Nanobody substitutions against a four-helix bundle protein

The target is a four-helix bundle protein from Verrucomicrobiae: MEEREPTYDLEERTFQFALAVRLCISKFQWTKTQWSDCDQLLRSSGSVAANYIEANNAVSKPDFLFRIRIAKKEASESKLWLRLLGETSENESTQAALSVLFKESDELTRILATILRNSK

The starting nanobody, numbered sequentially along its chain, is: EVQLVESGGGLVQAGGSLGLSCSASGLDISVFTMGWYRQAPGKQREFVARITMRGRTDYADTVKGRFTISRDNAKNTVYLQMNSLKPEDTAVYYCSSALNRFFDYWGQGTLVTVSS

Co-folded model of the target and the binder:
Amino acid sequence: MEEREPTYDLEERTFQFALAVRLCISKFQWTKTQWSDCDQLLRSSGSVAANYIEANNAVSKPDFLFRIRIAKKEASESKLWLRLLGETSENESTQAALSVLFKESDELTRILATILRNSK
Amino acid sequence: EVQLVESGGGLVQAGGSLGLSCSASGLDISVFTMGWYRQAPGKQREFVARITMRGRTDYADTVKGRFTISRDNAKNTVYLQMNSLKPEDTAVYYCSSALNRFFDYWGQGTLVTVSS
């Protein structure tokens, strides 16, 4: 049976999520009380992508799943920061951008959970 | 236990149509790129079509415009609609499900024979 090329669909998707967060943060103005949430979001969103890359470089299935668990945790945490930034922002354009990112972080959380369930 | 089970193969006249389906069990296909590959007698297995989790499709040049891949995640099933079939399309067709080397699954194959 001919070996098939692996897919990196999720690796690119998590990278694009982290990038979109950075572009959103750099595009808009933030209040002083929001600065910490932006910093946390930058860390957590980047960590989703970083841990997925590490999962793809895992040496074993348990190592892979460990990294997926961390990525899921960070995607879930990104939801928190995105919600906090959204609830504390009054600008409609800012709120719309944060809502798109929140939906993506939620979808990533669910996808990563599904991978963990498929590991049985 | 993970299983991918193809169905819908058979004998069809050139110019005809045939629909294949692939049912998954023990696996939630929603997080996977799903695909179809085929192997004619004496030849290497070749790519036919793939569909990503977001629904983007890609086709081998030899089947573009004639074959359509689709997925129904709610039914945990992937489809291959084959139109304008040619004798060259005769092969065993395999369903595939891939995420990475730890999550890489294949079906048993279903035979499609296109007679002139």
């Amino acid at each position: 049976m001919e070996e098939r090329e692996p897919t990196y669909d999720l690796e690119e998707r998590t990278f694009q999520f982290a990038l979109a967060v950075r572009l959103c943060i750099s595009k808009f103005q933030w209040t002083k009380t929001q600065w910490s949430d932006c910093d946390q979001l930058l860390r957590s969103s980047g960590s989703v992508a970083a841990n997925y890359i590490e999962a793809n470089n895992a040496v074993s299935k348990p190592d892979f799943l460990f990294r997926i668990r961390i990525a899921k945790k960070e995607a879930s945490e990104s939801k928190l920061w995105l919600r906090l930034l959204g609830e504390t922002s009054e600008n409609e354009s800012t709120q719309a951008a944060l809502s798109v990112l929140f939906k993506e972080s939620d979808e990533l959380t669910r996808i990563l959970a599904t991978i963990l369930r498929n590991s049985k | 236990e993970v299983q991918l089970v193809e169905s819908g193969g058979g004998l069809v006249q050139a110019g005809g149509s045939l629909g294949l389906s692939c049912s998954a069990s023990g696996l939630d296909i929603s997080v996977f790129t799903m695909g179809w590959y085929r192997q004619a007698p004496g030849k290497q297995r070749e790519f036919v079509a793939r569909i990503t989790m977001r629904g983007r499709t890609d086709y081998a040049d030899t089947v573009k415009g004639r074959f359509t891949i689709s997925r129904d995640n709610a039914k945990n099933t992937v489809y291959l609609q084959m139109n304008s079939l040619k004798p060259e399309d005769t092969a065993v067709y395999y369903c595939s499900s891939a995420l990475n080397r730890f999550f890489d699954y294949w079906g048993q194959g279903t035979l499609v024979t296109v007679s002139s």

Every structure and outcome here comes from computational prediction, with nothing measured in the laboratory.

We begin in the binder's CDR1 with L27Q, which is expected to enhance affinity. Leucine simply rests against the target's N118. Glutamine keeps that contact and adds a hydrogen bond to the N118 backbone, which probably explains the gain. This variant becomes the running best.

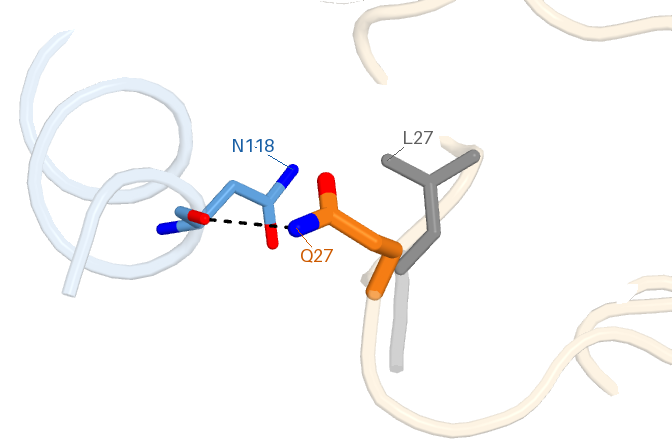
L27Q beside target N118, with the old side chain in gray, the new one in orange and the target in blue. Each close-up shows one of several predicted models, with close polar atoms joined by dashes; the discussion ignores those that don't recur across predictions.

A little further along CDR1, S30A is predicted to be deleterious. Serine only grazes target T114, and alanine has no lasting contact, although binder R45 now meets target E2. These small shifts do not explain the loss, and we keep serine.

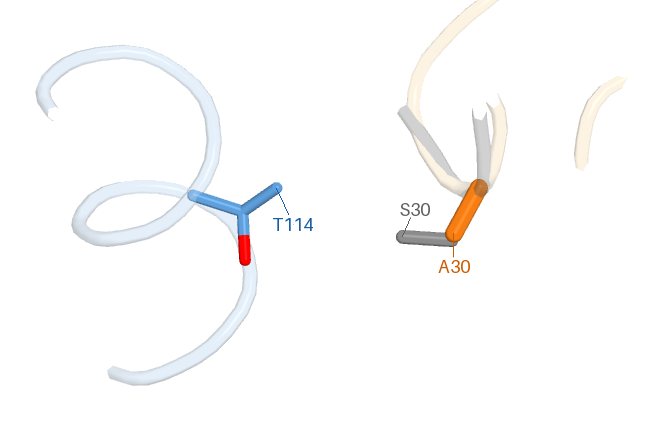
S30A and target T114.

Next door, V31Q is expected to reduce affinity sharply. Valine sits against the target's I111, T114 and I115, a largely nonpolar stretch of helix. With glutamine, the binder can no longer be placed reliably, suggesting that a longer, polar side chain suits this surface poorly.

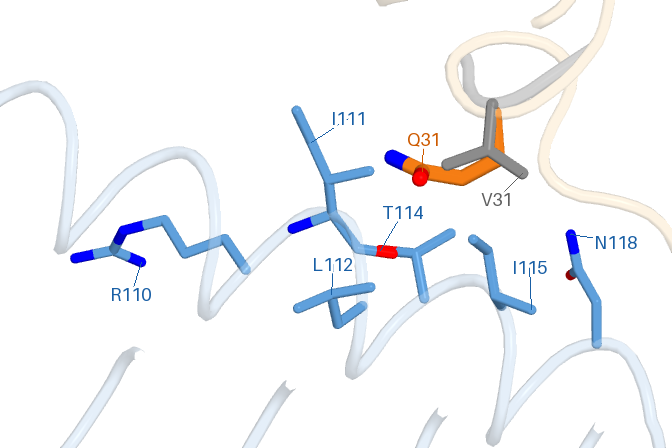
V31Q overlaid on the earlier design's pose, with target residues including I111, T114 and I115.

In CDR3, L99S is predicted to be strongly deleterious. Leucine lies against target F64 and I115, and the serine variant has no dependable binding arrangement. A small hydroxyl-bearing side chain presumably cannot cover those hydrophobic residues.

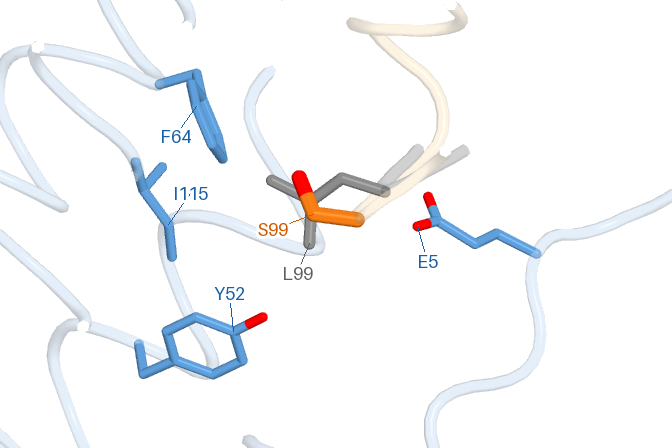
L99S with target E5, Y52, F64 and I115.

For S97N, also in CDR3, we expect a large reduction in affinity. Serine only brushes target R4 in the running best, yet asparagine leaves the whole complex uncertain. So light a contact cannot explain this; perhaps the larger residue disturbs the base of the binder's loop.

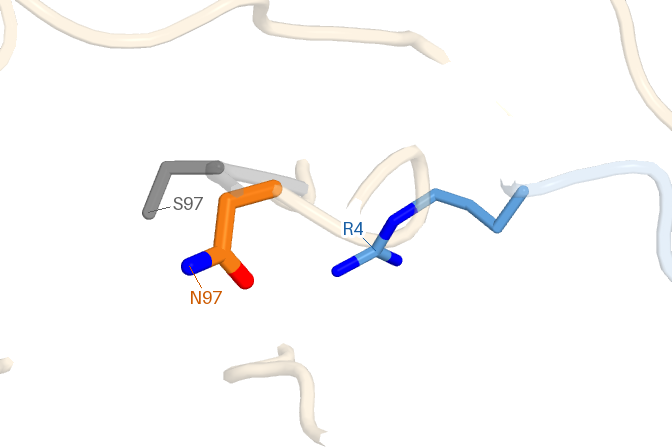
S97N laid onto the earlier design's pose, near target R4.

The next variant pairs Q27L with D28H, and is predicted to be highly deleterious. It removes the glutamine that bonds to target N118, along with an aspartate that touches T114, forms a salt bridge with R117 and bonds to N118 through its backbone. No trustworthy structure emerges, and we cannot divide the blame between the substitutions. The running best still carries only L27Q.

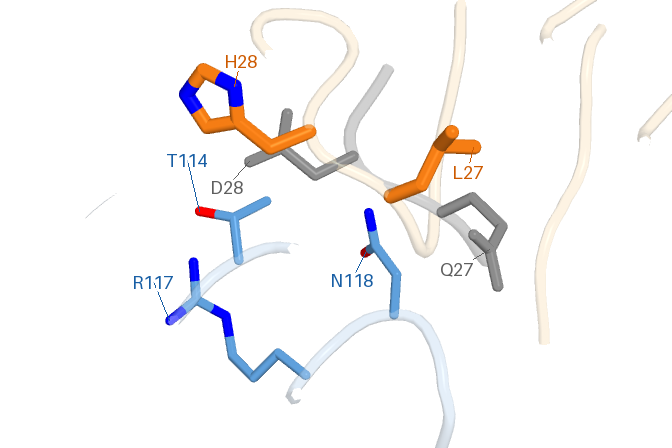
Q27L and D28H with target T114, R117 and N118.

Back in CDR1, V31R is expected to reduce affinity greatly. A long, charged side chain replaces the valine against target I111, T114 and I115, and the binder's placement becomes unreliable. Together with the glutamine result, this suggests a site that prefers something compact and nonpolar.

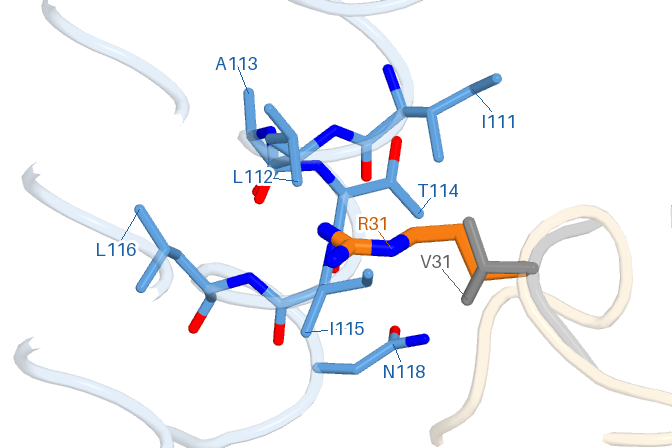
V31R superimposed on the earlier design's pose, with target residues including I111, T114, I115 and N118.

Combining R54K in CDR2 with L99G in CDR3 is predicted to be severely deleterious. The binder's R54 lies against target R13, and lysine preserves its charge, whereas glycine removes the entire side chain that meets target F64 and I115. The complex is left unresolved. Given the serine result, glycine is the likelier culprit, but neither substitution is tested alone.

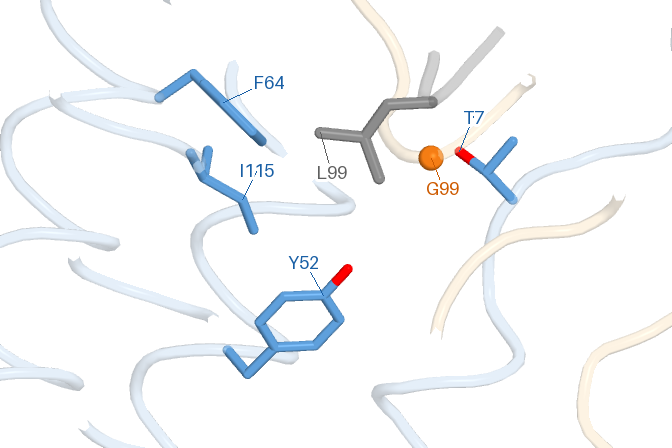
L99G with target T7, Y52, F64 and I115.

Elsewhere in CDR3, F103I is expected to reduce affinity by a wide margin. The phenylalanine spans the target's K61, F64, N118 and S119, and isoleucine yields no convincing complex. A broad, flat ring may reach across this surface in a way that a branched chain cannot.

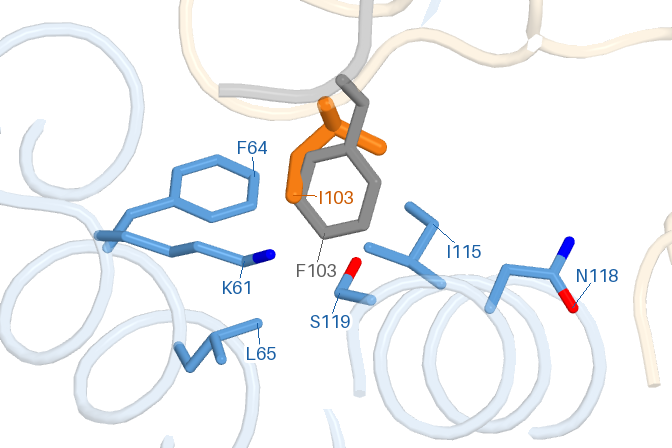
F103I among target residues including K61, F64, N118 and S119.

The prediction for L99V is strongly deleterious. Valine is hydrophobic like leucine, but shorter and branched closer to the backbone, and the binder again finds no reliable position. Meeting target F64 and I115 apparently takes the proper reach and shape as well as a nonpolar surface.

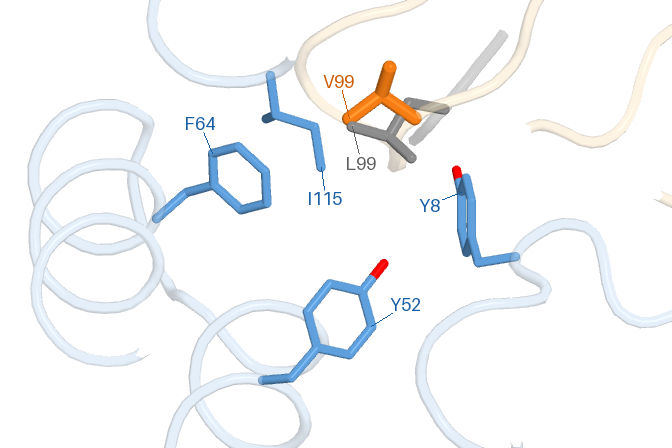
L99V with target Y8, Y52, F64 and I115.

With F103L, the substitution is expected to reduce affinity, though less drastically than isoleucine. The structure is again too uncertain to show what replaces the ring's contacts with target K61, F64, N118 and S119. Neither aliphatic residue seems able to stand in for phenylalanine.

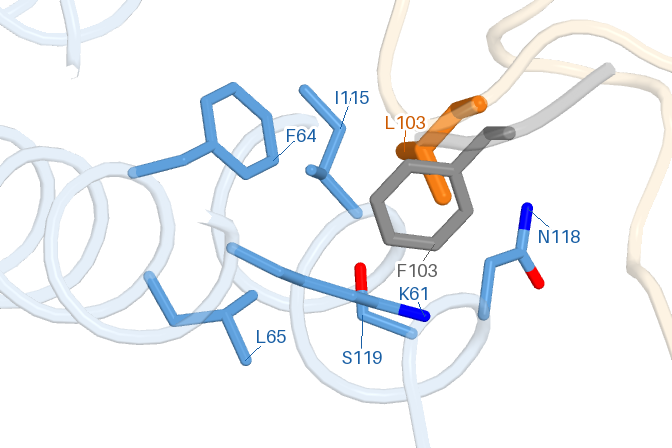
F103L with target residues including K61, F64, L65 and N118.

In CDR2, R50K is predicted to be neutral. Arginine has no persistent contact with the target, and lysine only skims target E5. That fits an exchange of similar charges at a position doing little at the interface, and the running best stays as it is.

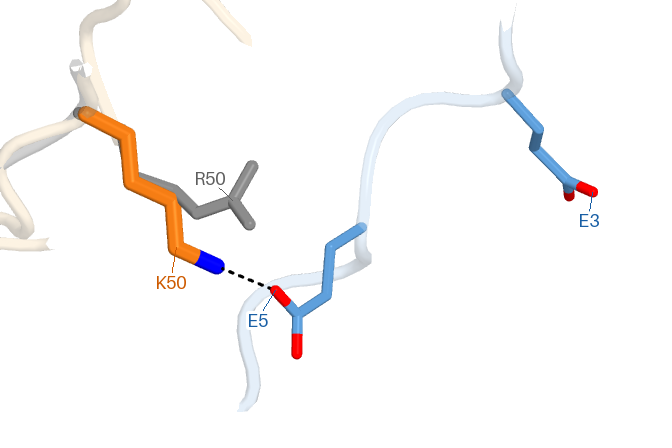
R50K near target E3 and E5.

Returning to CDR1, D28Y is predicted to be deleterious. Tyrosine lies against target T114, R117 and N118 and keeps the backbone hydrogen bond to N118. Binder F32 and A98 also gain contacts, with target N118 and R4 respectively. But the salt bridge to R117 is gone, and the added packing apparently does not repay it.

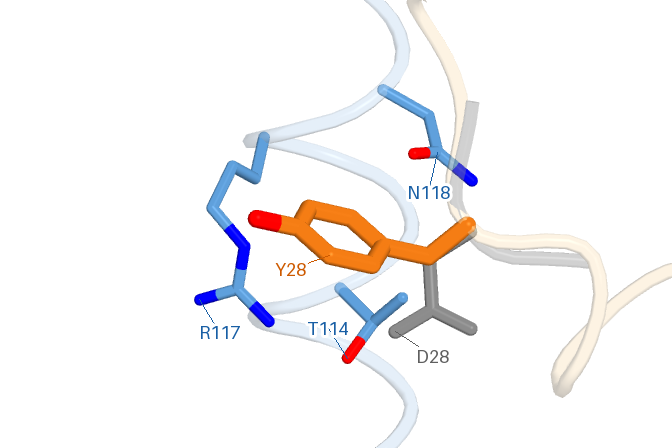
D28Y with target T114, R117 and N118.

The CDR2 substitution M53V is expected to reduce affinity. Methionine reaches target I111, while valine makes no steady contact. The shorter side chain probably falls short of this hydrophobic partner, so methionine stays.

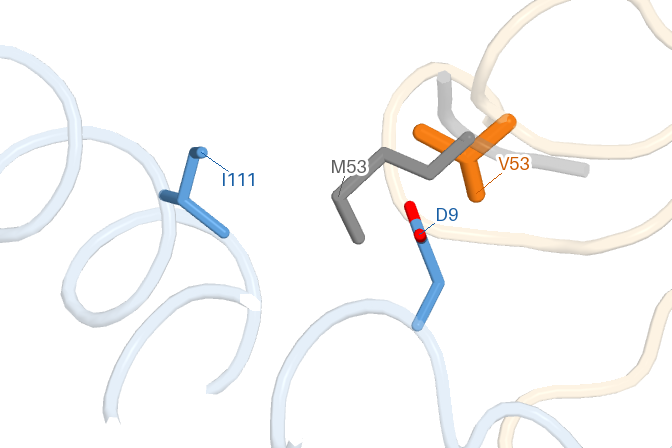
M53V with target D9 and I111.

Together, R50Q in CDR2 and A98Y in CDR3 are predicted to be beneficial. Neither arginine nor glutamine at position 50 holds a steady contact here. At position 98, alanine scarcely reaches target R4, whereas tyrosine lies along R4, E5, P6 and T7 in the target's N-terminal loop and hydrogen-bonds to the E5 backbone. Meanwhile binder S96 gains a hydrogen bond to target R4, binder F32 meets target N118, and binder T33 loses its packing against target T7. The tyrosine is a plausible source of the gain, but no variant separates the substitutions. Both join L27Q in the running best.

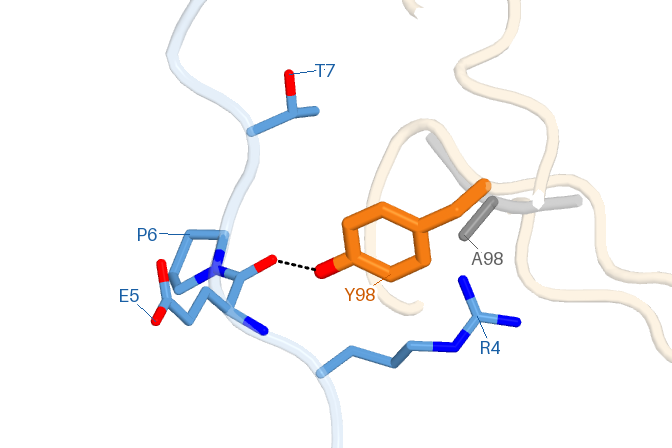
A98Y along target R4, E5, P6 and T7.

On that background, F32Y in CDR1 is expected to enhance affinity greatly. Phenylalanine only leans on target N118, while tyrosine, with its added hydroxyl, forms a hydrogen bond to it. Binder Q27 regains its bond to the N118 backbone, the backbone of binder V31 bonds to target Y8, and binder T33 bonds to the backbone of target T7. One hydroxyl thus appears to settle CDR1 against both the helix and the N-terminal loop. We carry it forward in the running best.

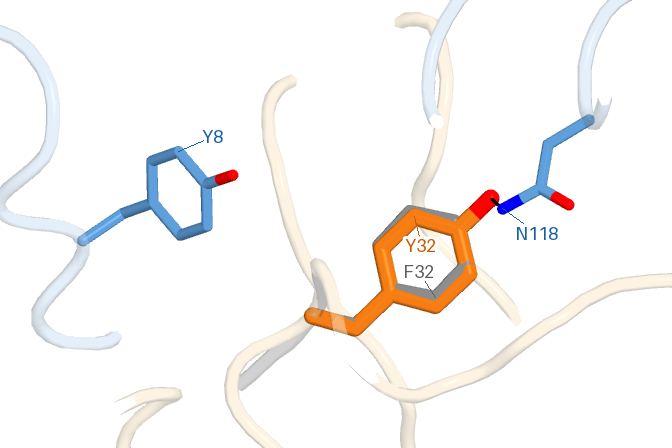
F32Y with target Y8 and N118.

Introducing Y32K together with L99F is predicted to be heavily deleterious. The variant gives up the tyrosine bonded to target N118 and puts a bulkier ring in place of the leucine that now touches target Y8, F64 and I115. No credible arrangement results. Lost bonding, crowding or both could be responsible.

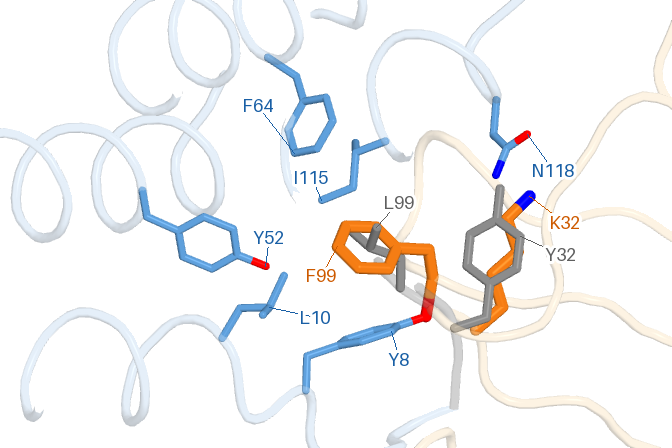
Y32K and L99F with target residues including Y8, F64, I115 and N118.

Taken alone, the reversion Q27L is expected to reduce affinity sharply. Glutamine packs against target N118 and bonds to its backbone, but leucine hardly reaches it. Binder Y32 still touches N118 but loses its hydrogen bond, binder F103 parts from N118, and binder M53 parts from target L10. Glutamine seems to support the surrounding contacts as well as its own, and we retain it.

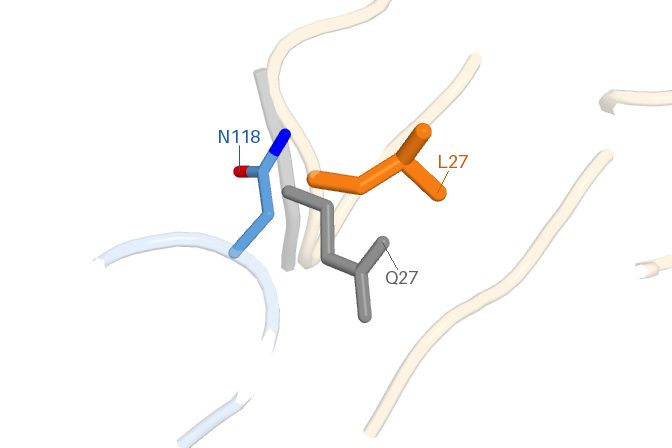
Q27L beside target N118.

The best design overall therefore carries L27Q, F32Y, R50Q and A98Y. It is predicted to bind far better than the starting nanobody, with a confidently modelled interface.

Its sequence is: EVQLVESGGGLVQAGGSLGLSCSASGQDISVYTMGWYRQAPGKQREFVAQITMRGRTDYADTVKGRFTISRDNAKNTVYLQMNSLKPEDTAVYYCSSYLNRFFDYWGQGTLVTVSS

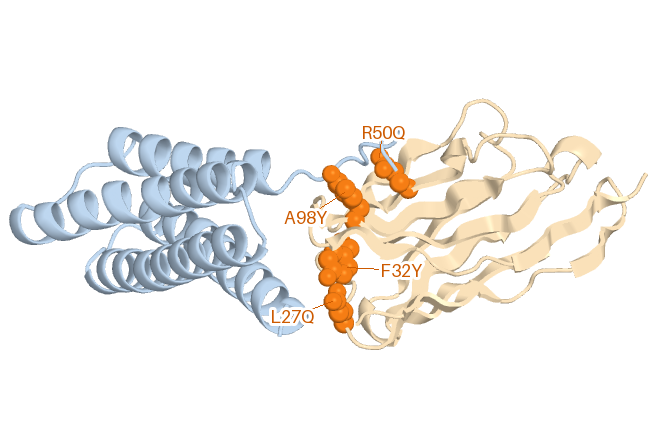
The whole final complex, with the target in pale blue, the binder in pale orange and the side chains that differ from the start as orange spheres.

So what does this target want from a binder? The predictions favor hydrophobic side chains of closely matched shape against its helices. Binder position 31 prefers compact valine against target I111, T114 and I115, and position 53 needs methionine's reach toward I111. In CDR3, leucine at 99 meets target Y8, F64 and I115, while phenylalanine at 103 stretches from target K61 and F64 to N118 and S119.

Around that core, the predictions favor hydrogen bonds to target N118, from glutamine at binder position 27 and tyrosine at 32. They also favor keeping aspartate at 28, although its salt bridge to target R117 is not evident in the final model. Along the target's N-terminal loop, binder Y98 ends up against P6 and Y8 and binder Q50 bonds to T7, a pair supported only in combination.

The changes to avoid, on these predictions, are long polar residues at binder position 31, smaller residues at 53 or 99, aliphatic replacements at 103, leucine at 27 and tyrosine at 28. Even the lightly engaged serines at 30 and 97 are better kept than exchanged for alanine and asparagine, respectively.